A tryptophan on a strand, with a helix nearby, marks the site in question on our target, the tRNA (guanine-N(7)-)-methyltransferase of Alphaproteobacteria. All structures and outcomes here are model predictions, and experiments might show otherwise.

Target sequence: MLTKKGQLVQNTKLHGRKKTRSSGKENQRIIRDIFPNYKLKLEDIQVDLMKKNMIELEIGFGFGEHILHQAVTNPNNSFIGAEPFLGGIISLSKKIDERKLSNIKIYNGNAIDVVDTLEKNTLNKIYILFPDPWPKKRHHKRRLISRYNLDKFSNVLKKGGQLFIATDHEEYQYWILGIMSNRSDFRWICSSCDDFKSKPYEYPETKYEKKAILAGRRPVYLNFEKN

Starting nanobody: QVQLVESGGGLVQAGGSLRLSCAASGSISNIFLMGWYRQAPGKQRELVAAIFSDGGTMYADSVKGRFTISRDNAKNTVYLQMNSLKPGDTAVYYCNLLQPEGKYYVQYWGQGTQVTVSS

Computed backbone of the complex, before any changes:
């Protein structure tokens, strides 16, 4: 499974972070001793979410910059992060532990596993930041934003829950809008004219976003509300 | 409210051309996008082409190079020039308009116009 954060050799520079013996041993310690304290086990998901009212999911959190920021600034909200990229798991686990946060759980794997396990009407918000665009036509079935996956997201979102998507790939921007236009279960939130071209001020700048802007790409930020 | 009126559909032989028009009227604000979807019997409605307020365009892969979307902002009208038509282009074509209204972008649909491409 490839995500934007795990695609291509270039995006694997976090996969290659184990290039030295000392770095590899520290990474092993984090995986062995720290990550288990924050790991989401699918069989435990009902117990882990018991009595929690404001539950949010980030799909493909990369280095965890965004979910960490959200968890710090919203201590009463509960966050689930799903990321197959081991470098991201290591990075976020370390930062959570350093801050002694108790409101984040981490799933090392495909976010759809989490979504398939959740009961309907559970989530208040889903974040999908810079998903892999899979630009070749033969790969479009791999796209995270698809009719099948949107049905799943809609099922687990509460009424009034939000689906937030950011992308810097022009054709994928139009793909997302085309699919969403066919749906009656989401409304596109309009905060101001052209608001989709500007990152919400409450969201942190991430390494991926900074790289995209430096490369001359223009990210868009699409916010949808579940009816 | 906004009303969309499509025109220009009809029967055409394969390899032929048609030009669809869609005029928007009513409570027009800052139109964000106008576009065309199509639906063949027993199939899901699919996006064919869209044109955004900033002039950006999008096309389904199946129509790239054959179809051209354009607009006349003074008339609030969008056009779809369809060339090199194939029997697989047979469908009802729906005009779509998206504009801001309060806290949401609101979507409007036309009633559709039939395009039939004979072999």
């Amino acid at each position: 499974m490839l995500t934007k954060k795990g695609q291509l050799v270039q995006n694997t520079k976090l996969h290659g972070r184990k290039k030295t013996r000392s770095s590899g041993k520290e990474n092993q310690r984090i995986i062995r001793d720290i990550f288990p304290n924050y790991k989401l086990k699918l069989e435990d998901i009902q117990v882990d979410l018991m009595k929690k009212n404001m539950i949010e999911l980030e799909i493909g959190f990369g280095f965890g910059e965004h979910i960490l920021h959200q968890a710090v600034t919203n201590p009463n909200n509960s966050f689930i992060g799903a990321e197959p990229f081991l470098g991201g798991i290591i990075s976020l686990s370390k930062k959570i532990d350093e801050r002694k946060l108790s409101n984040i759980k981490i799933y090392n794997g495909n976010a759809i596993d989490v979504v398939d396990t959740l009961e309907k009407n559970t989530l208040n918000k889903i974040y999908i930041l810079f998903p892999d665009p899979w630009p070749k036509k033969r790969h479009h079935k791999r796209r995270l934003i698809s009719r099948y996956n949107l049905d799943k997201f809609s099922n687990v979102l509460k009424k009034g829950g939000q689906l937030f998507i950011a992308t810097d790939h022009e054709e994928y921007q139009y793909w997302i809008l085309g699919i969403m236009s066919n749906r009656s279960d989401f409304r596109w939130i309009c905060s101001s004219c052209d608001d989709f071209k500007s990152k919400p001020y409450e969201y942190p700048e991430t390494k991926y976003e900074k790289k995209a802007i430096l490369a001359g790409r223009r990210p868009v930020y699409l916010n949808f509300e579940k009816n | 409210q906004v009303q969309l009126v499509e025109s220009g559909g009809g029967l055409v032989q394969a390899g032929g051309s048609l030009r669809l028009s869609c005029a928007a009227s009513g409570s027009i604000s800052n139109i964000f996008l106008m576009g065309w979807y199509r639906q063949a019997p027993g199939k899901q409605r699919e996006l064919v082409a869209a044109i955004f307020s900033d002039g950006g365009t999008m096309y389904a892969d199946s129509v790239k190079g054959r179809f051209t979307i354009s607009r006349d902002n003074a008339k609030n009208t969008v056009y779809l020039q369809m060339n090199s038509l194939k029997p697989g282009d047979t469908a009802v074509y729906y005009c779509n308009l998206l504009q801001p209204e309060g806290k949401y972008y609101v979507q409007y649909w036309g009633q559709g116009t039939q395009v039939t491409v004979s072999s």

Numbering is sequential along each chain, not by an antibody scheme. The binder's CDR3 loop lies along the strand, where Lys103 and Tyr105 form backbone hydrogen bonds with target Cys190 and Trp188. Binder Phe32 in CDR1 also meets Trp188, while Phe52 and Met58 in CDR2 rest against Tyr174 on the target's helix.

Each variant is made from the template, the best design so far.

## Variant 1

Does M58S/Y104S/Y105I leave affinity intact?

Result: No, predicted affinity drops sharply.

In the template, binder Tyr104 hydrogen-bonds to target Arg187 and Glu225, and binder Tyr105 to target Asp195. Losing both rings and shortening Met58 plausibly strips away too much, though the variant has no reliable pose to confirm it.

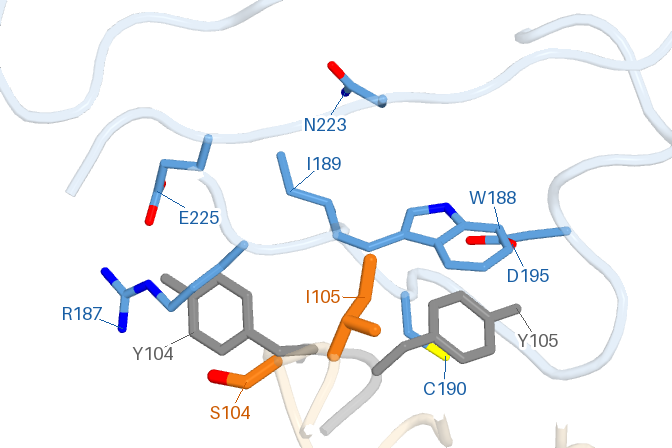
Y105I and Y104S laid onto the template's pose near target Arg187, Trp188 and Glu225, with old side chains gray, new ones orange and target residues blue. Throughout, dashed lines are the polar contacts of just the one model drawn; the text goes by what most predictions agree on, which may be fewer bonds.

## Variant 2

Should F32H/F52V/Y104D go into affinity maturation?

Result: No; it is predicted to undermine binding severely.

The binder's two phenylalanines cover target Trp188, Phe196, Tyr174 and Leu177. The variant cannot be placed confidently, but histidine is more polar, valine is smaller, and aspartate may repel target Glu225.

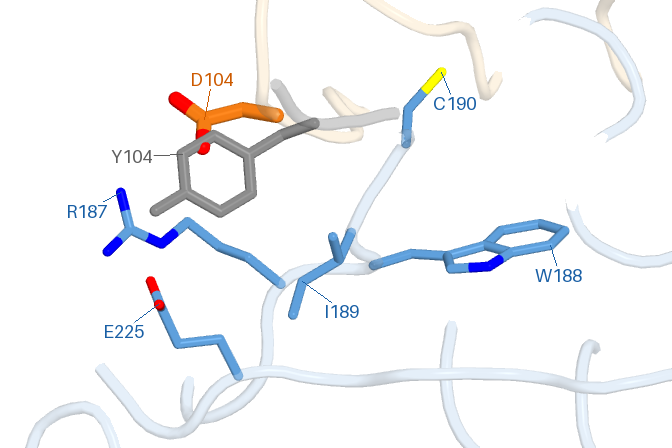
Y104D laid onto the template's pose near target Arg187 and Glu225.

## Variant 3

Is F52W/M58L/Y105F deleterious to binding?

Result: Yes, strongly so in the prediction.

These changes look conservative: a larger ring and another hydrophobic chain beside target Tyr174, and a hydroxyl removed beside target Asp195. Yet no dependable pose emerges, so contacts cannot explain the loss.

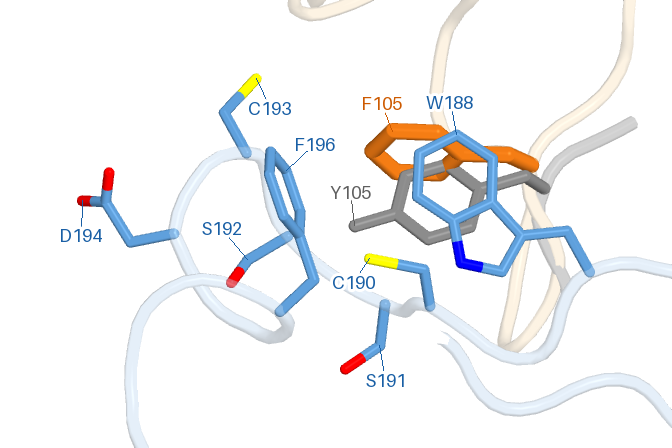
Y105F near target Trp188, Cys190 and Cys193.

## Variant 4

Does M58L/Y105F reduce the binder's hold on the target?

Result: No, the modelled hold is about the same, and the template stays.

Binder Leu58 still meets target Tyr174. Binder Phe105 loses the Asp195 hydrogen bond but adds a backbone bond to target Cys190. Only F52W separates this from variant 3, so tryptophan appears costly in that particular combination.

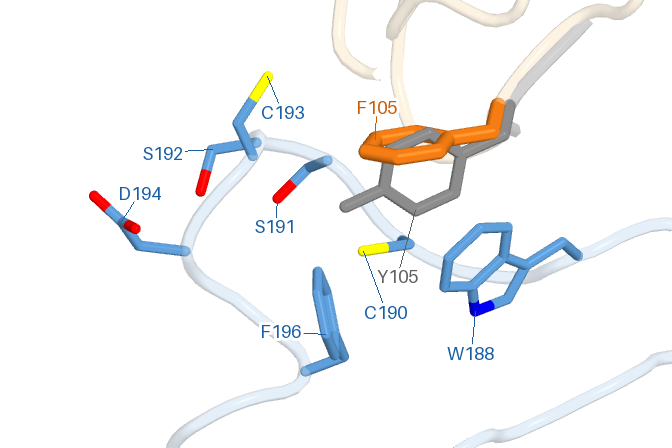
Y105F beside target Trp188, Cys190 and Ser192.

## Variant 5

After D54G/G56T/M58L, does the binder attach better?

Result: No, it is predicted to attach far less well.

Glycine removes binder Asp54's salt bridge to target Lys197, and threonine may strain the loop at position 56. The pose is uncertain, but M58L was tolerated in variant 4, so suspicion falls on these two.

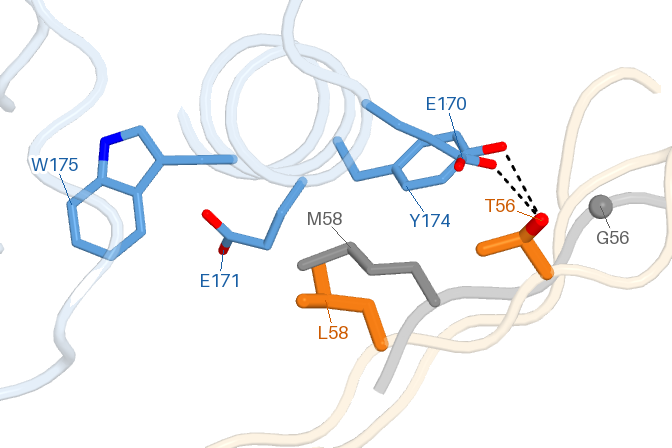
M58L and G56T near target Glu170 and Tyr174.

## Variant 6

Does binding get worse or better with Y104W/Y105I?

Result: Much worse, by prediction.

Tryptophan keeps binder position 104 aromatic but lacks tyrosine's hydroxyl for target Arg187 and Glu225, while isoleucine removes the neighboring ring. Without a trustworthy pose, we cannot divide the blame.

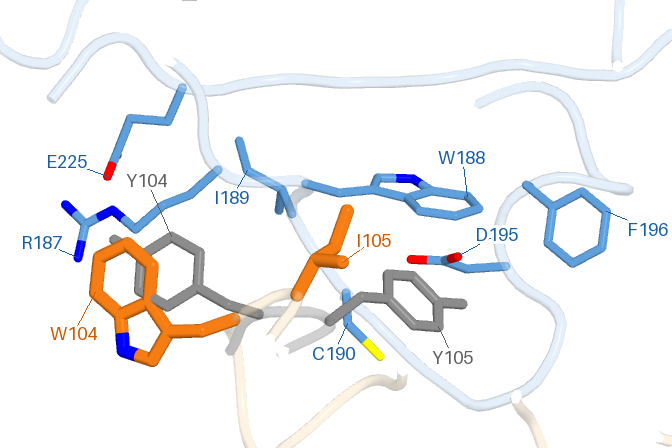
Y105I and Y104W laid onto the template's pose near target Arg187 and Ile189.

## Variant 7

Does L98V/K103V leave affinity intact?

Result: No, computed affinity falls steeply.

Binder Leu98 touches target Trp188, and binder Lys103 pairs its backbone with target Cys190. Valine could in principle do both jobs, so these contacts leave the result unexplained, and the new pose is unresolved.

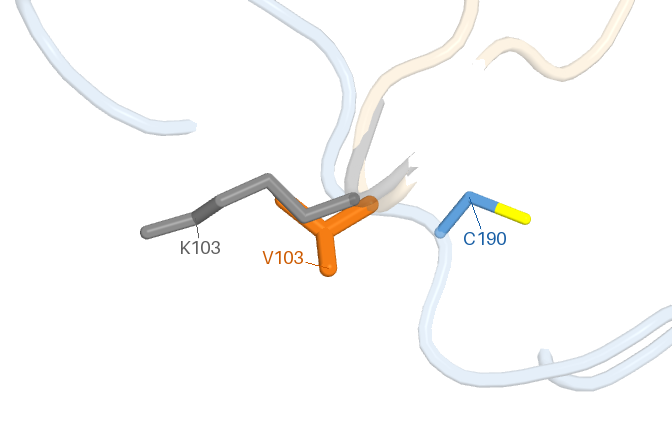
K103V laid onto the template's pose beside target Cys190.

## Variant 8

Should G102A/Y104F/Y105P be carried forward?

Result: No; modelled binding suffers greatly.

Proline lacks the amide hydrogen that binder position 105 can offer target Trp188, and phenylalanine lacks Tyr104's hydroxyl. Alanine replaces a glycine that only grazes target Cys190. Disrupted strand pairing is plausible, although no firm pose shows it.

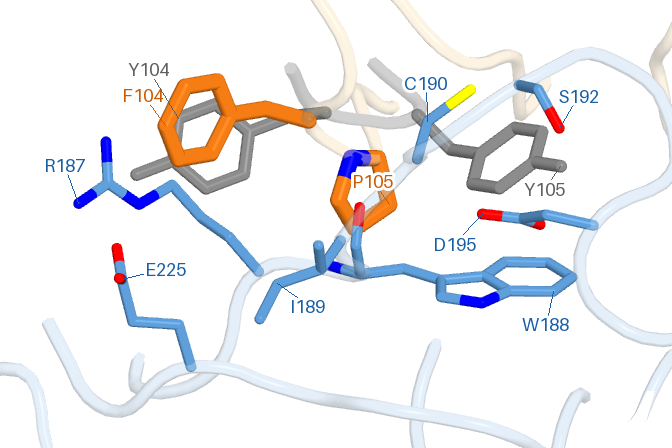
Y105P and Y104F laid onto the template's pose near target Trp188 and Glu225.

## Variant 9

Is M58F/Y104S/Y105V deleterious?

Result: Yes, the predicted damage is large.

The binder gains bulk beside target Tyr174 and again loses both tyrosines along the strand. Its placement is unclear, but the resemblance to variant 1 suggests a shared cause in CDR3.

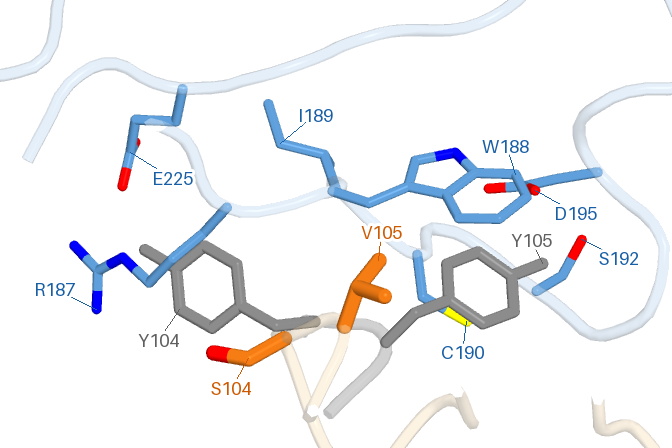
Y105V and Y104S laid onto the template's pose near target Arg187 and Asp195.

## Variant 10

Does Q99L/K103G/Q107W weaken the hold?

Result: Yes, the expected hold is greatly reduced.

Binder Gln99 has no lasting target contact, whereas Gln107 hydrogen-bonds to the backbone of target Ser181. Tryptophan might crowd that spot and glycine might loosen CDR3, though no settled pose tests either idea.

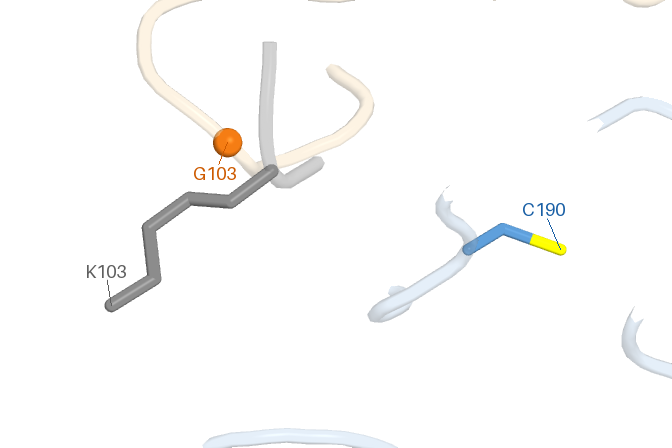
K103G beside target Cys190.

## Variant 11

After M58Y/Y104L, does the binder attach better?

Result: No, modelled attachment is far poorer.

Leucine cannot reproduce binder Tyr104's hydrogen bonds to target Arg187 and Glu225, and a ring at 58 may crowd target Tyr174. With the pose in doubt, either could matter.

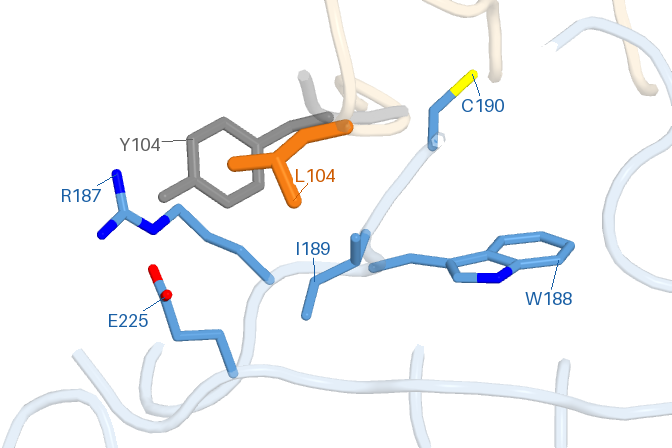
Y104L laid onto the template's pose near target Arg187, Ile189 and Glu225.

## Variant 12

Is binding worse or better with F52Y/G56A/P100G?

Result: Far worse, the prediction says.

Tyrosine brings a hydroxyl toward target Tyr174 and Leu177. Binder Gly56 and Pro100 only brush the target, so changing them may alter loop shape instead. No convincing pose decides the matter.

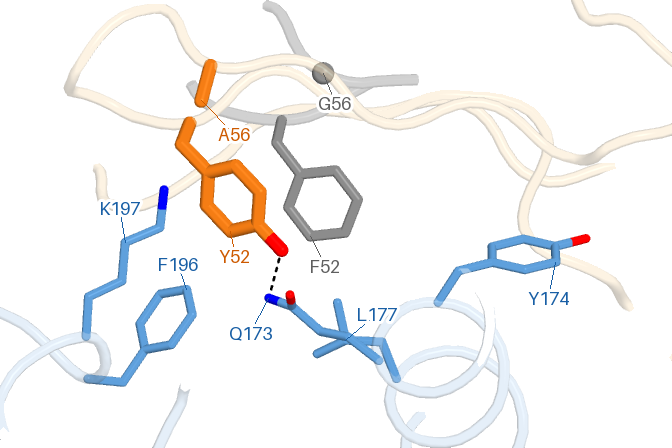
F52Y and G56A near target Tyr174 and Leu177.

## Variant 13

Does F32V/F52W/Y105N leave affinity unchanged?

Result: No, predicted affinity actually increases, and this becomes the template.

The pose shifts. Binder Trp52 keeps target Leu177 and reaches Trp188, Phe196, Arg218 and Val220. Binder Val32 adds target Cys193, and Asn105 preserves the backbone bond to Trp188. The binder gives up Asp54's salt bridge to Lys197 and Gln107's hydrogen bond to Ser181.

Why does tryptophan fare differently than in variant 3? Perhaps shrinking binder residue 32 makes room for it, though no variant isolates that pairing.

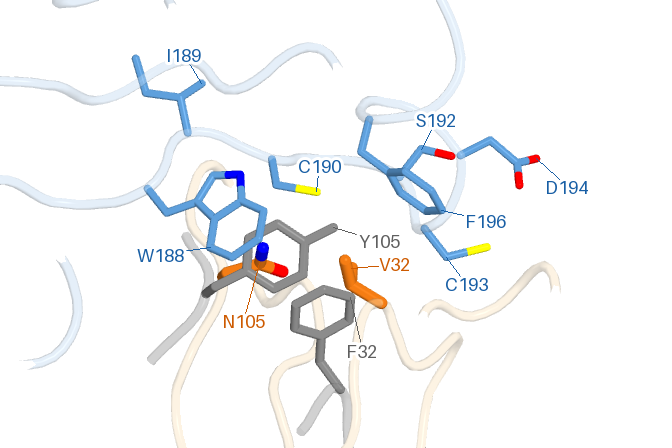
Y105N and F32V near target Trp188, Cys193 and Phe196.

## Variant 14

Should G56P/M58L/N105F go into the next round?

Result: Yes; it boosts computed binding and becomes the template.

Binder Pro56 rests against target Arg218, which glycine scarcely reached, and may stiffen CDR2. Binder Leu58 trades target Leu177 for Glu170, while Phe105 spreads onto target Ile189, Cys193 and Asp195. Binder Gln107 regains its hydrogen bond, although Val32 leaves Trp188 and Pro100 leaves Cys190. The credit belongs to the set.

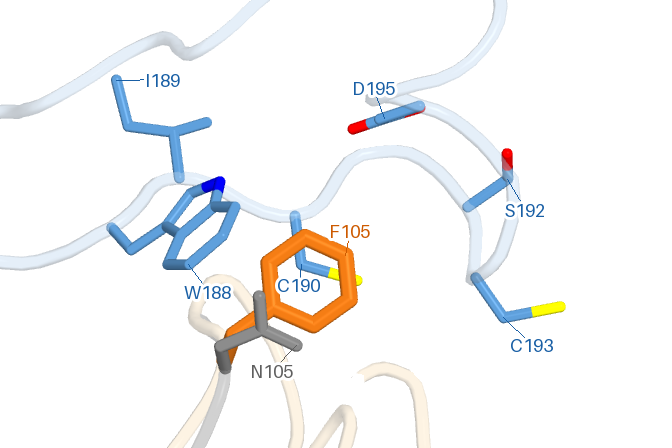
N105F near target Trp188, Ile189 and Asp195.

## Variant 15

Is L98V/F105N deleterious?

Result: No; it is predicted to be advantageous, and both changes enter the template.

Binder Val98 still touches target Trp188, and Asn105 keeps its backbone bond while covering less surface. Binder Val32 returns to Trp188 and Pro100 to Cys190, so smaller side chains may let the loops settle. L98V also appeared in variant 7, where its partner change or the older template may explain the loss.

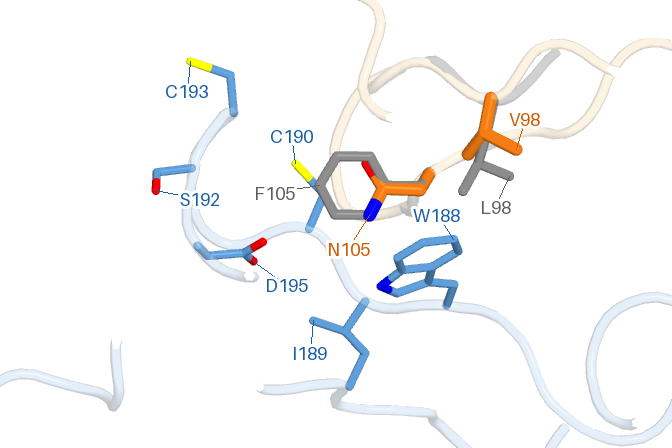
F105N and L98V near target Trp188 and Cys190.

## Variant 16

Does P100F/K103R reduce the hold?

Result: Yes, the modelled hold is weaker, so the template stays.

Binder Phe100 reaches along target Cys190 to Cys193, and Arg103 keeps lysine's backbone bond and its salt bridge to target Glu225. But binder Leu33, Tyr104 and Asn105 lose close packing against target Leu177, Glu225 and Cys190, respectively. A local gain seems to cost fit elsewhere.

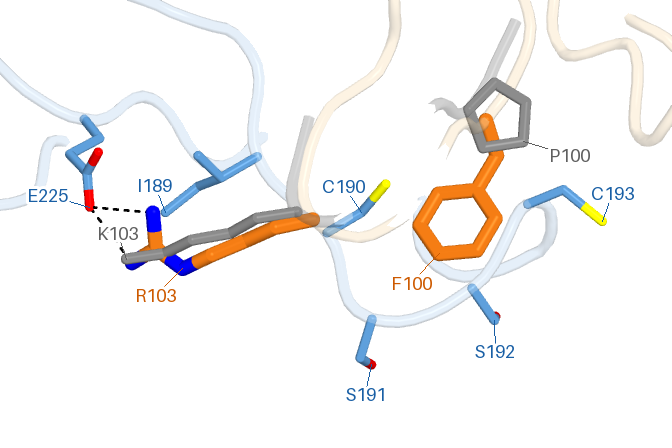
K103R and P100F near target Cys190 and Glu225.

## Variant 17

After L33K/P56Y/Y59S, does the binder attach better?

Result: No, it is expected to attach far less well.

Binder Lys33 loses leucine's contact with target Leu177, a hydrophobic neighbor probably ill suited to a charge. Binder Tyr56 meets target Glu170 instead of Arg218, and Ser59 loses a faint touch on target Tyr174. Binder Trp52 also loses Arg218 and its hydrogen bond to target Gln173, even as Asp54 regains its Lys197 salt bridge.

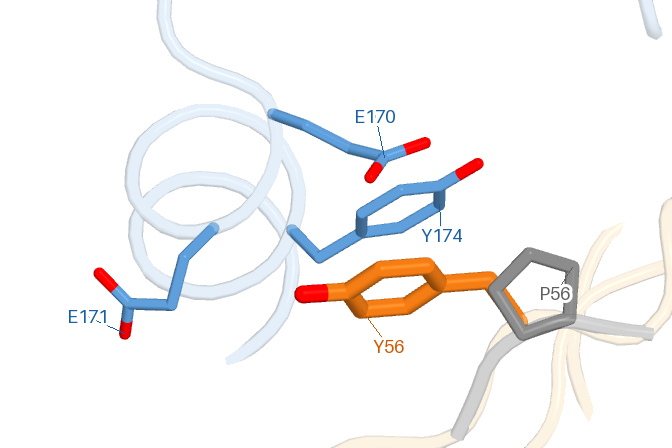
P56Y near target Glu170, Glu171 and Tyr174, with the old binder laid onto the new pose.

## What the target wants

The best design is variant 15, predicted to bind far better than the start, with a confidently modelled interface. It carries F32V/F52W/G56P/M58L/L98V/Y105N.

Final sequence: QVQLVESGGGLVQAGGSLRLSCAASGSISNIVLMGWYRQAPGKQRELVAAIWSDGPTLYADSVKGRFTISRDNAKNTVYLQMNSLKPGDTAVYYCNLVQPEGKYNVQYWGQGTQVTVSS

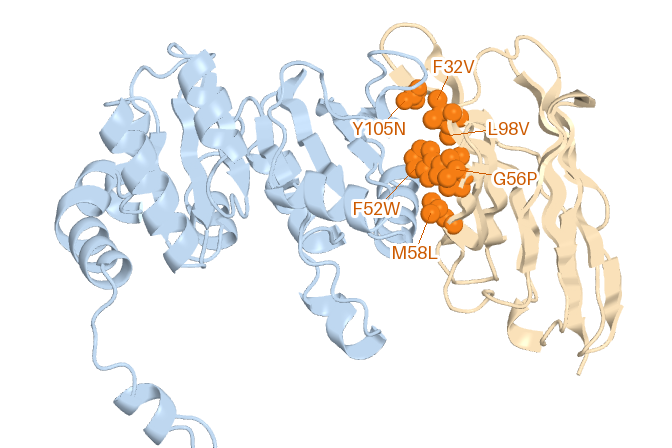
The final complex, with the target pale blue, the binder pale orange and side chains that differ from the start as orange spheres.

The predictions favor hydrophobic cover for target Leu177, Trp188 and Phe196: a large Trp52 on the binder, accompanied by the smaller Val32, Leu33 and Val98. In CDR2 they favor Leu58 against target Tyr174, with Pro56 and an acidic Asp54 beside target Arg218. Framework Tyr37 and Gln44 supply hydrogen bonds to target Ser181 and Arg147.

Along the strand, they favor backbone pairing from binder positions 103 and 105, with lysine at 103 near target Glu225. Position 105 accepts asparagine or an aromatic ring, depending on its neighbors. Position 104 appears to want tyrosine, since every variant replacing it fares far worse, though always alongside other changes.

More tentatively, they argue against a charge at 33, proline at 105 and extra bulk at 56 or 100. Above all, they favor side chains sized to fit together around the target's tryptophan.